# Mutating a minibinder against TsaE

The target is the tRNA threonylcarbamoyladenosine biosynthesis protein TsaE from the Parcubacteria group.

Target sequence: MEYLSKNIEETKEIGRQLARSGHRVFVFSGELGAGKTSLIQGFAEEIGVFNITSPTFVLMNKYQLKDNRNFCHFDFYRIEDDKEAMFAKEIIFDENNIVCIEWPINEVIPKNAVKVKIEIIDEDKRKIIVDYGK

Starting binder: GVAELEALLADVERAVEQGASAVFVSPPMPESAQRIVRRIFESVNVAELSPEEKEELLAPLRRELERERAQ

This is the structural model for those sequences.
Amino acid sequence: MEYLSKNIEETKEIGRQLARSGHRVFVFSGELGAGKTSLIQGFAEEIGVFNITSPTFVLMNKYQLKDNRNFCHFDFYRIEDDKEAMFAKEIIFDENNIVCIEWPINEVIPKNAVKVKIEIIDEDKRKIIVDYGK
Amino acid sequence: GVAELEALLADVERAVEQGASAVFVSPPMPESAQRIVRRIFESVNVAELSPEEKEELLAPLRRELERERAQ
């Protein structure tokens, strides 16, 4: 499924639609500055988590939701170690967790993860490709 | 290094303000810094802390940064 986003607000709205889809694990790919964080901000706002930012040296931030699930925001940009990958896998595969992943690495990603790619068209416009898998 | 610890401190400050219940640090970070961050989030609910309490919670990480700057 492909979307054309004309601005940051439309990008956030696509994120909200992802959060409503009923899927649990989402992986986001795209260049720095493409809008992965804006997608995740819209996603998180839909489930009650506000002001999400992209960290530099944080592997994961965890937020407790009102329905007793957790929202887990991963950034694998700096991951180097099998221990960190195994830790991440335990959290990602826990059915009580809703998970958004920036900079995914294949070894920890469930086969049924929703794959989201965001591409820069011009200064404001983005192409967002969503593969819900099988 | 000093630059990495400064960035980590900013990340943790933002996570505290966002009401995160846990934060896990990525490499390459000194083991002492990783232990400090883990202890920060072992408390019950960071989001309910006053601004003063949040600053006290961050103090060990600020001290680790100052220690690194002195080297």

Every structure and binding effect described here is a computer prediction, not a measurement.

## 1. Positions 8, 18 and 22

The first variant combines L to Q at position 8, Q to R at position 18 and A to G at position 22. In the starting binder, L8 rests against target F57, Q18 hydrogen-bonds to target N51, T53 and Y63, and A22 pairs its backbone with target K62.

For this binder, the combination is predicted to hinder binding severely. No reliable complex emerges. Lost hydrophobic contact or a strand loosened by glycine could be responsible, but the mutations cannot be judged separately.

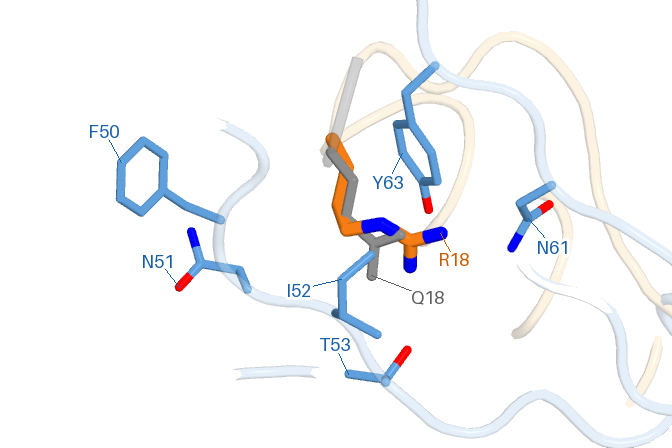
Q to R at position 18, overlaid on the earlier pose near target N51, T53 and Y63, with the old side chain gray, the new one orange and target residues blue. Here and below, any dashes link polar atoms that lie close in one sampled model; the text follows the consensus of the predictions, so the two can differ.

## 2. Position 24

Next comes F to I at position 24, in the binder's strand. F24 makes backbone hydrogen bonds with target L59 and M60 and leans on target M60 and F87.

In the model, the mutation seems to enhance affinity, and this variant becomes the incumbent. I24 keeps those contacts, while binder P27 reaches target I79. A β-branched side chain may suit the strand better while still covering the hydrophobic patch.

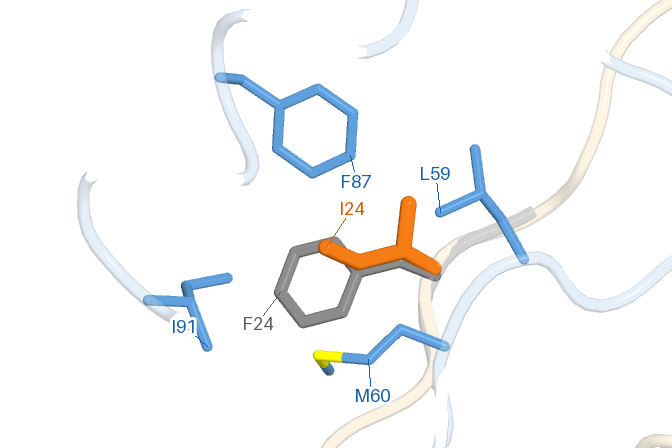
F to I at position 24, with target L59, M60 and F87.

## 3. Positions 15, 21 and 26

This variant makes A to T at position 15, S to L at position 21 and S to D at position 26. Binder A15 grazes target N61, S21 hydrogen-bonds to the backbone of target K62, and S26 bonds to the target backbone at F57 and L59, beside R78.

The variant's predicted affinity decreases sharply, with no dependable binding arrangement. Losing the serine hydroxyls may matter, though no single mutation can be blamed.

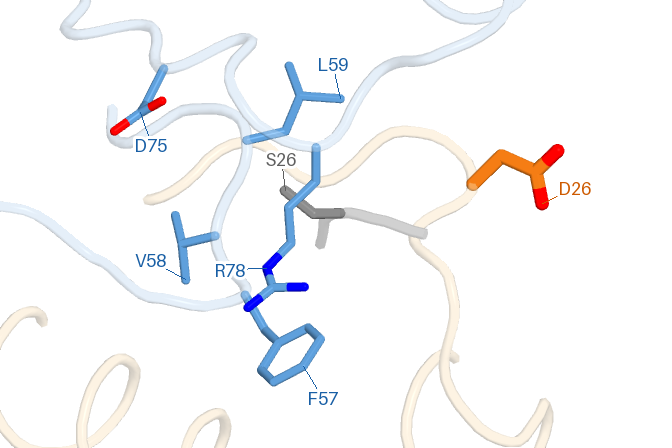
S to D at position 26, overlaid on the earlier pose near target F57, L59, D75 and R78.

## 4. Position 26

Here S to R at position 26 is tried alone, replacing the small loop residue that touches target F57, L59 and R78.

Relative to the incumbent, the mutation is likely detrimental to binding. R26 gains a salt bridge with target D75 and hydrogen bonds to the target backbone at T56, D75 and Y77, but gives up serine's bond to L59. Confining a long, charged side chain may cost more than the new bonds return.

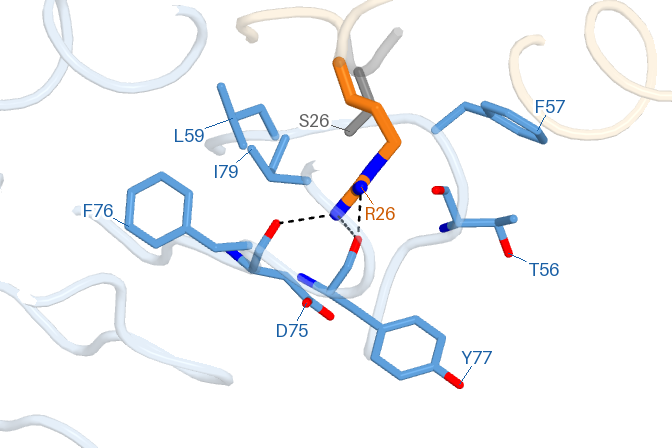
S to R at position 26, with target T56, F57, D75 and Y77.

## 5. Position 22

The mutation is A to E at position 22, where the binder's alanine touches target K62 and pairs with its backbone.

Computed affinity stands above that of the incumbent, so E22 is carried forward. It preserves the pairing, forms a salt bridge with K62 and lies against target M60. Both its reach and its polar tip plausibly contribute.

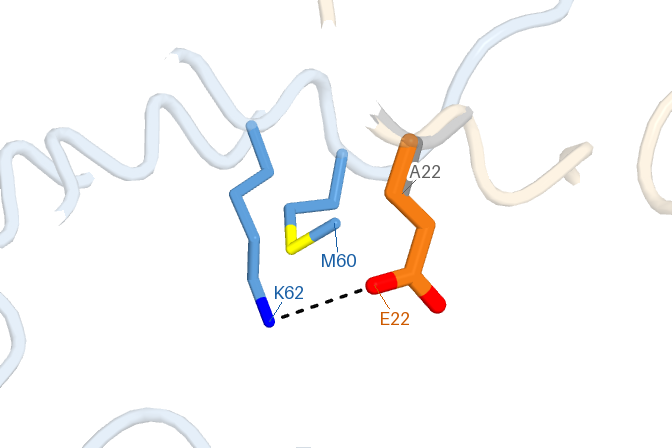
A to E at position 22, with target M60 and K62.

## 6. Position 18

Q to A at position 18 removes a binder helix side chain that hydrogen-bonds to target N51 and Y63.

The model suggests that this leaves affinity about where it was, and the incumbent stays. A18 simply touches N51. The lost bonds may be worth little, or be offset by new contacts of binder S26 and P28 with target V58 and F57, respectively.

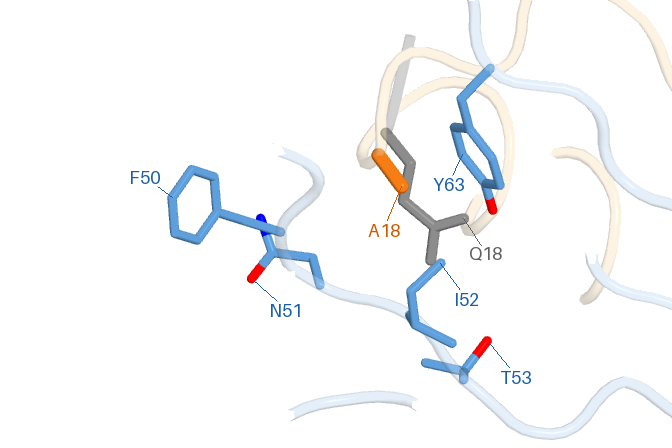
Q to A at position 18, with target N51, T53 and Y63.

## 7. Position 19

G to N at position 19 alters a binder loop residue that only brushes target Y63.

For this binder, the mutation is predicted to help binding, and it joins the incumbent. N19 is just as peripheral as the glycine, so contacts do not explain the gain.

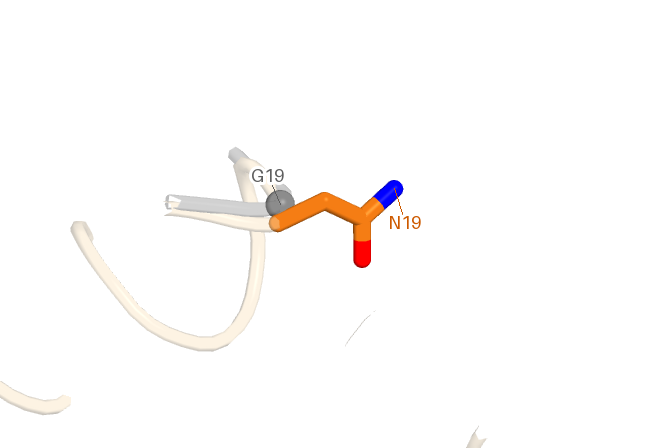
G to N at position 19, with no target residue close enough to be drawn.

## 8. Position 29

The variant carries M to I at position 29, a binder loop residue lying against target F57.

The mutation seems to leave modelled affinity intact and is not kept here. I29 still meets F57, while binder P28 gains contact with that ring and L8 loses it. Either hydrophobic side chain apparently serves.

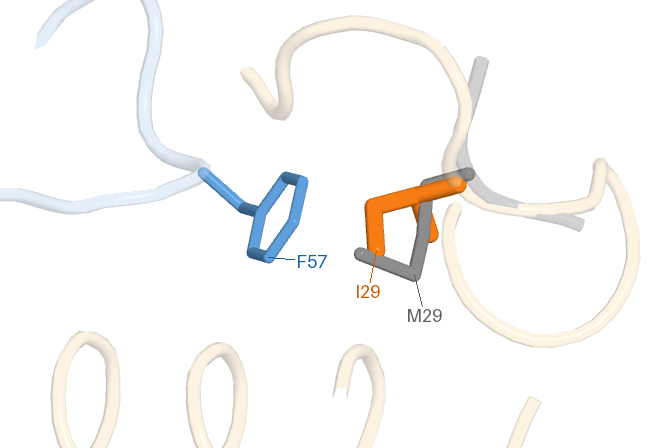
M to I at position 29, with target F57.

## 9. Position 8

L to I at position 8 reshapes a side chain in the binder's first helix that also rests on target F57.

The variant's predicted affinity decreases steeply. I8 hardly reaches the ring, and binder M29 and S26 lose contact with target F57 and R78, respectively. Since variant 8 tolerates losing the L8 contact, the likelier cause is that β-branching disturbs the helix and its neighbors.

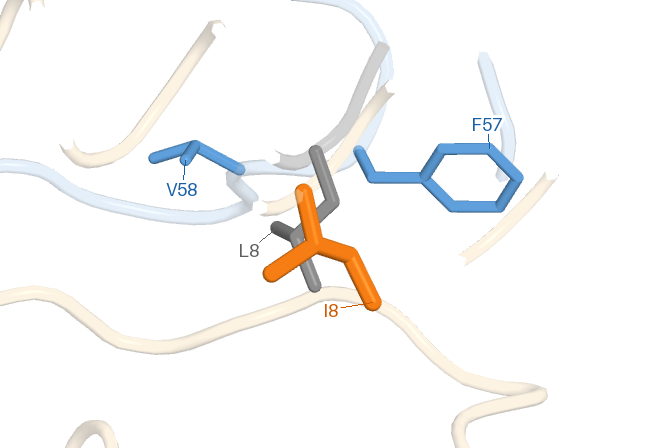
L to I at position 8, with target F57 and V58.

## 10. Position 22

E to K at position 22 reverses the charge of the binder residue that contacts target M60 and forms a salt bridge with target K62.

Relative to the incumbent, this is likely very detrimental to binding. The model finds no convincing placement for the binder. Repulsion between the facing lysines is the natural inference.

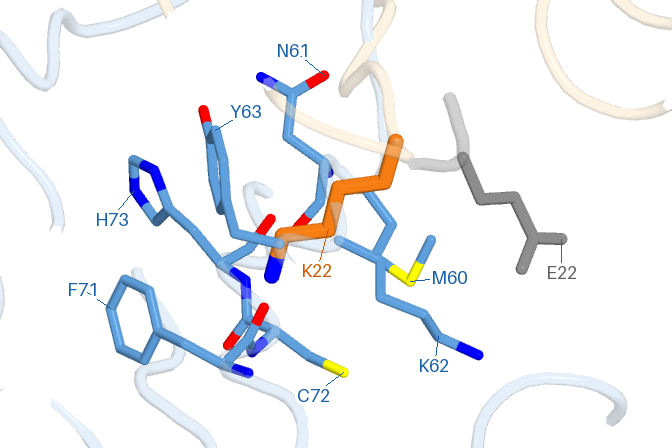
E to K at position 22, overlaid on the earlier pose near target M60, K62 and H73.

## 11. Position 45

N to D at position 45 affects a binder loop with no lasting hold on the target.

Predicted affinity stands about level with that of the incumbent, which is retained. D45 also stays clear of the target, so its charge presumably has little to act on.

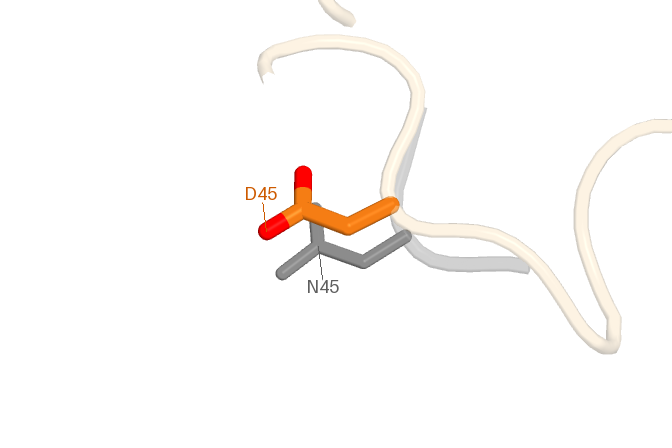
N to D at position 45, with no target residue near enough to show.

## 12. Positions 24, 26 and 55

This variant combines I to Y at position 24, S to L at position 26 and E to R at position 55. Binder I24 touches target M60 and F87, S26 bonds to the target backbone at F57 and L59, and E55 sits away from the interface.

The model suggests that the set leaves affinity lower than before. Y24 shifts its side-chain contact from M60 to L59, L26 cannot make serine's bond to L59, and R55 remains uninvolved. Binder L8 and P27 also lose target F57 and I79, respectively. Extra bulk may crowd the interface, but individual effects are unresolved.

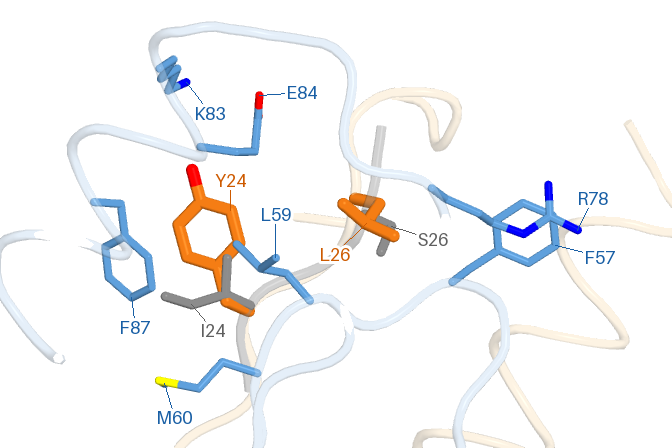
I to Y at position 24 and S to L at position 26, with target F57, L59, M60, R78 and F87.

## 13. Positions 7, 18 and 29

A to I at position 7 comes together with Q to A at position 18 and M to I at position 29. Binder A7 touches target T56 and F57, Q18 bonds to target N51 and Y63, and M29 meets F57.

For this binder, the combination is predicted to help binding, and all three mutations enter the incumbent. I7 and I29 keep the old partners, A18 touches N51, and binder L8 leaves F57. Binder S26 trades its hydrogen bond to the target's L59 backbone for one to F57, and P27 reaches target E80.

The mutations at 18 and 29 were each neutral earlier, which hints that I7 covers F57 better. It is never tested alone, however, so the credit belongs to the set.

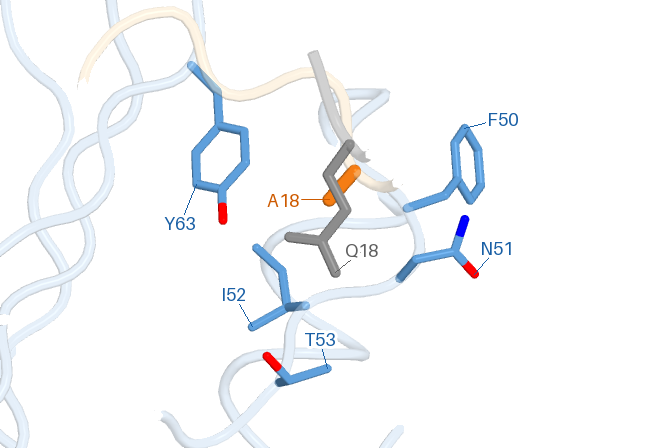
Q to A at position 18 in the combined variant, with target N51, T53 and Y63.

## 14. Position 23

V to A at position 23 shortens a binder strand residue that sits against target V58.

The mutation seems to diminish modelled affinity. A23 only skims target V58, M60 and N61, and binder E22, S26 and P27 lose contact with target M60, L59 and E80, respectively. Valine probably both fills this space and steadies the strand.

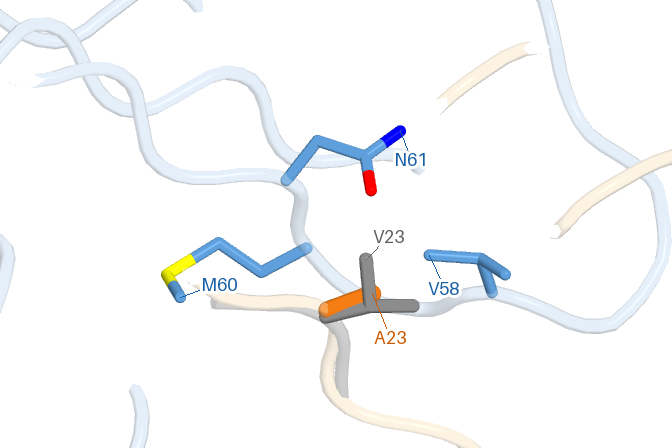
V to A at position 23, with target V58, M60 and N61.

## 15. Position 24

I to V at position 24 trims the binder side chain now touching target L59, M60 and F87.

The variant's predicted affinity is maintained, and the incumbent keeps I24. V24 has the same partners and backbone pairing, consistent with a preference for β-branching over size.

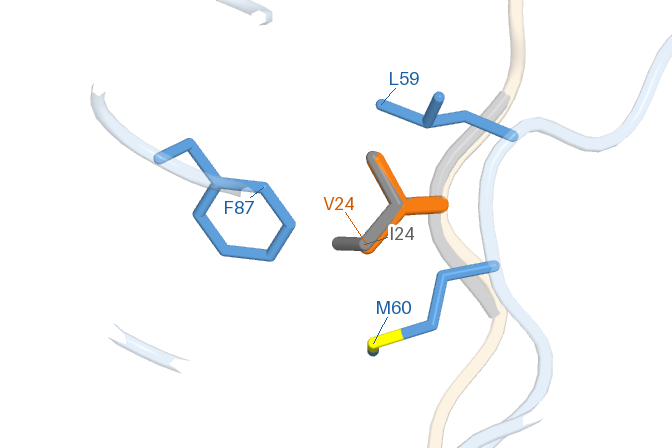
I to V at position 24, with target L59, M60 and F87.

## 16. Position 11

D to N at position 11 neutralizes a binder helix residue that nestles against target P55, T56 and V58 and hydrogen-bonds to the backbone of T56 and F57.

Relative to the incumbent, this is likely highly detrimental to binding. N11 retains only the bond to T56. A carboxylate can accept hydrogen bonds from neighboring backbone NH groups through both oxygens, an arrangement the amide probably cannot reproduce.

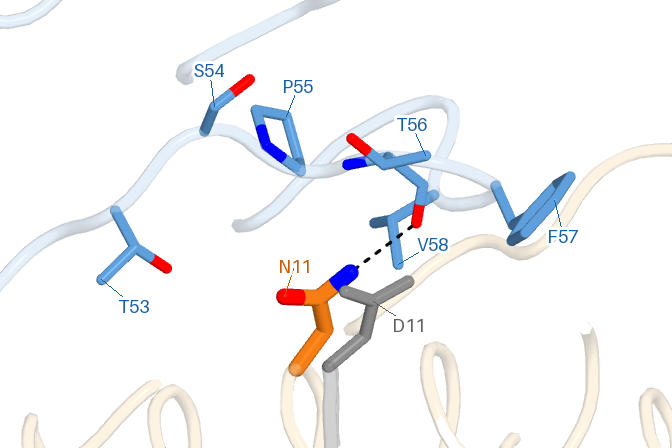
D to N at position 11, with target P55, T56, F57 and V58.

## 17. Position 27

P to R at position 27 replaces a binder loop proline resting against target E80 and E84.

Computed affinity stands roughly level with that of the incumbent, so proline stays. R27 forms a salt bridge with E80 but loses E84. The ion pair may merely compensate for proline's fit and rigidity.

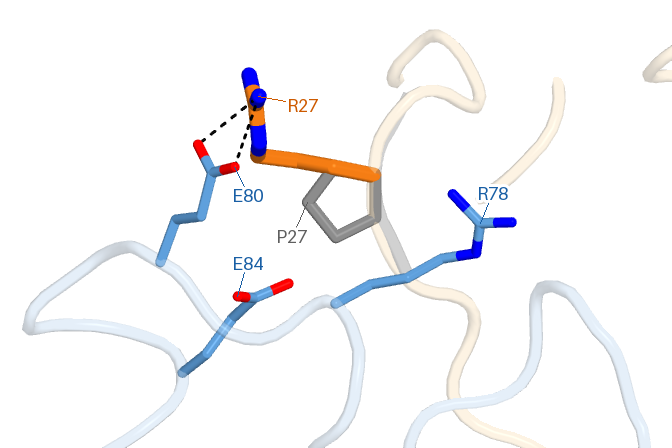
P to R at position 27, with target R78, E80 and E84.

## 18. Position 22

E to Q at position 22 removes the charge from the binder's salt bridge with target K62, beside target M60.

The model suggests that this leaves affinity about where it was, and E22 is retained. Q22 still touches M60 and hydrogen-bonds to K62. A long polar side chain therefore appears sufficient, provided it is not positive.

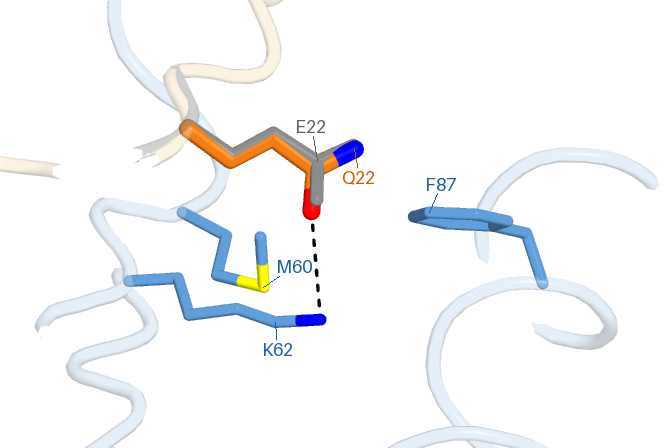
E to Q at position 22, with target M60, K62 and F87.

## What the predictions favor

The best design is variant 13, predicted to bind far better than the start, with a confidently modelled interface. It carries I7, A18, N19, E22, I24 and I29.

Final binder: GVAELEILLADVERAVEANASEVIVSPPIPESAQRIVRRIFESVNVAELSPEEKEELLAPLRRELERERAQ

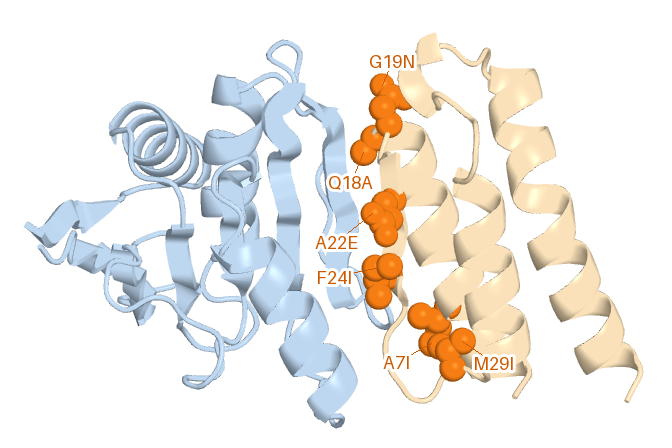
The final complex, with the target pale blue, the binder pale orange and side chains that differ from the start as orange spheres.

The predictions favor a binder strand paired with the target's L59 to K62 backbone. Along it, position 22 suits glutamate or glutamine facing target K62, position 23 suits valine against target V58, and position 24 suits isoleucine or valine over target L59, M60 and F87.

Around target F57, they favor hydrophobic side chains at binder positions 7 and 29, with leucine kept at 8. Binder D11 anchors the target's T56 and F57 backbone, and a small serine at 26 fares better than arginine. Asparagine at 19 is preferred to glycine for unclear reasons, while positions 18, 27 and 45 tolerate some change.

The changes to avoid are a positive charge at 22, an amide at 11, β-branching at 8, shrinking 23 and a long, charged side chain at 26. Extra salt bridges alone do not guarantee stronger predicted binding.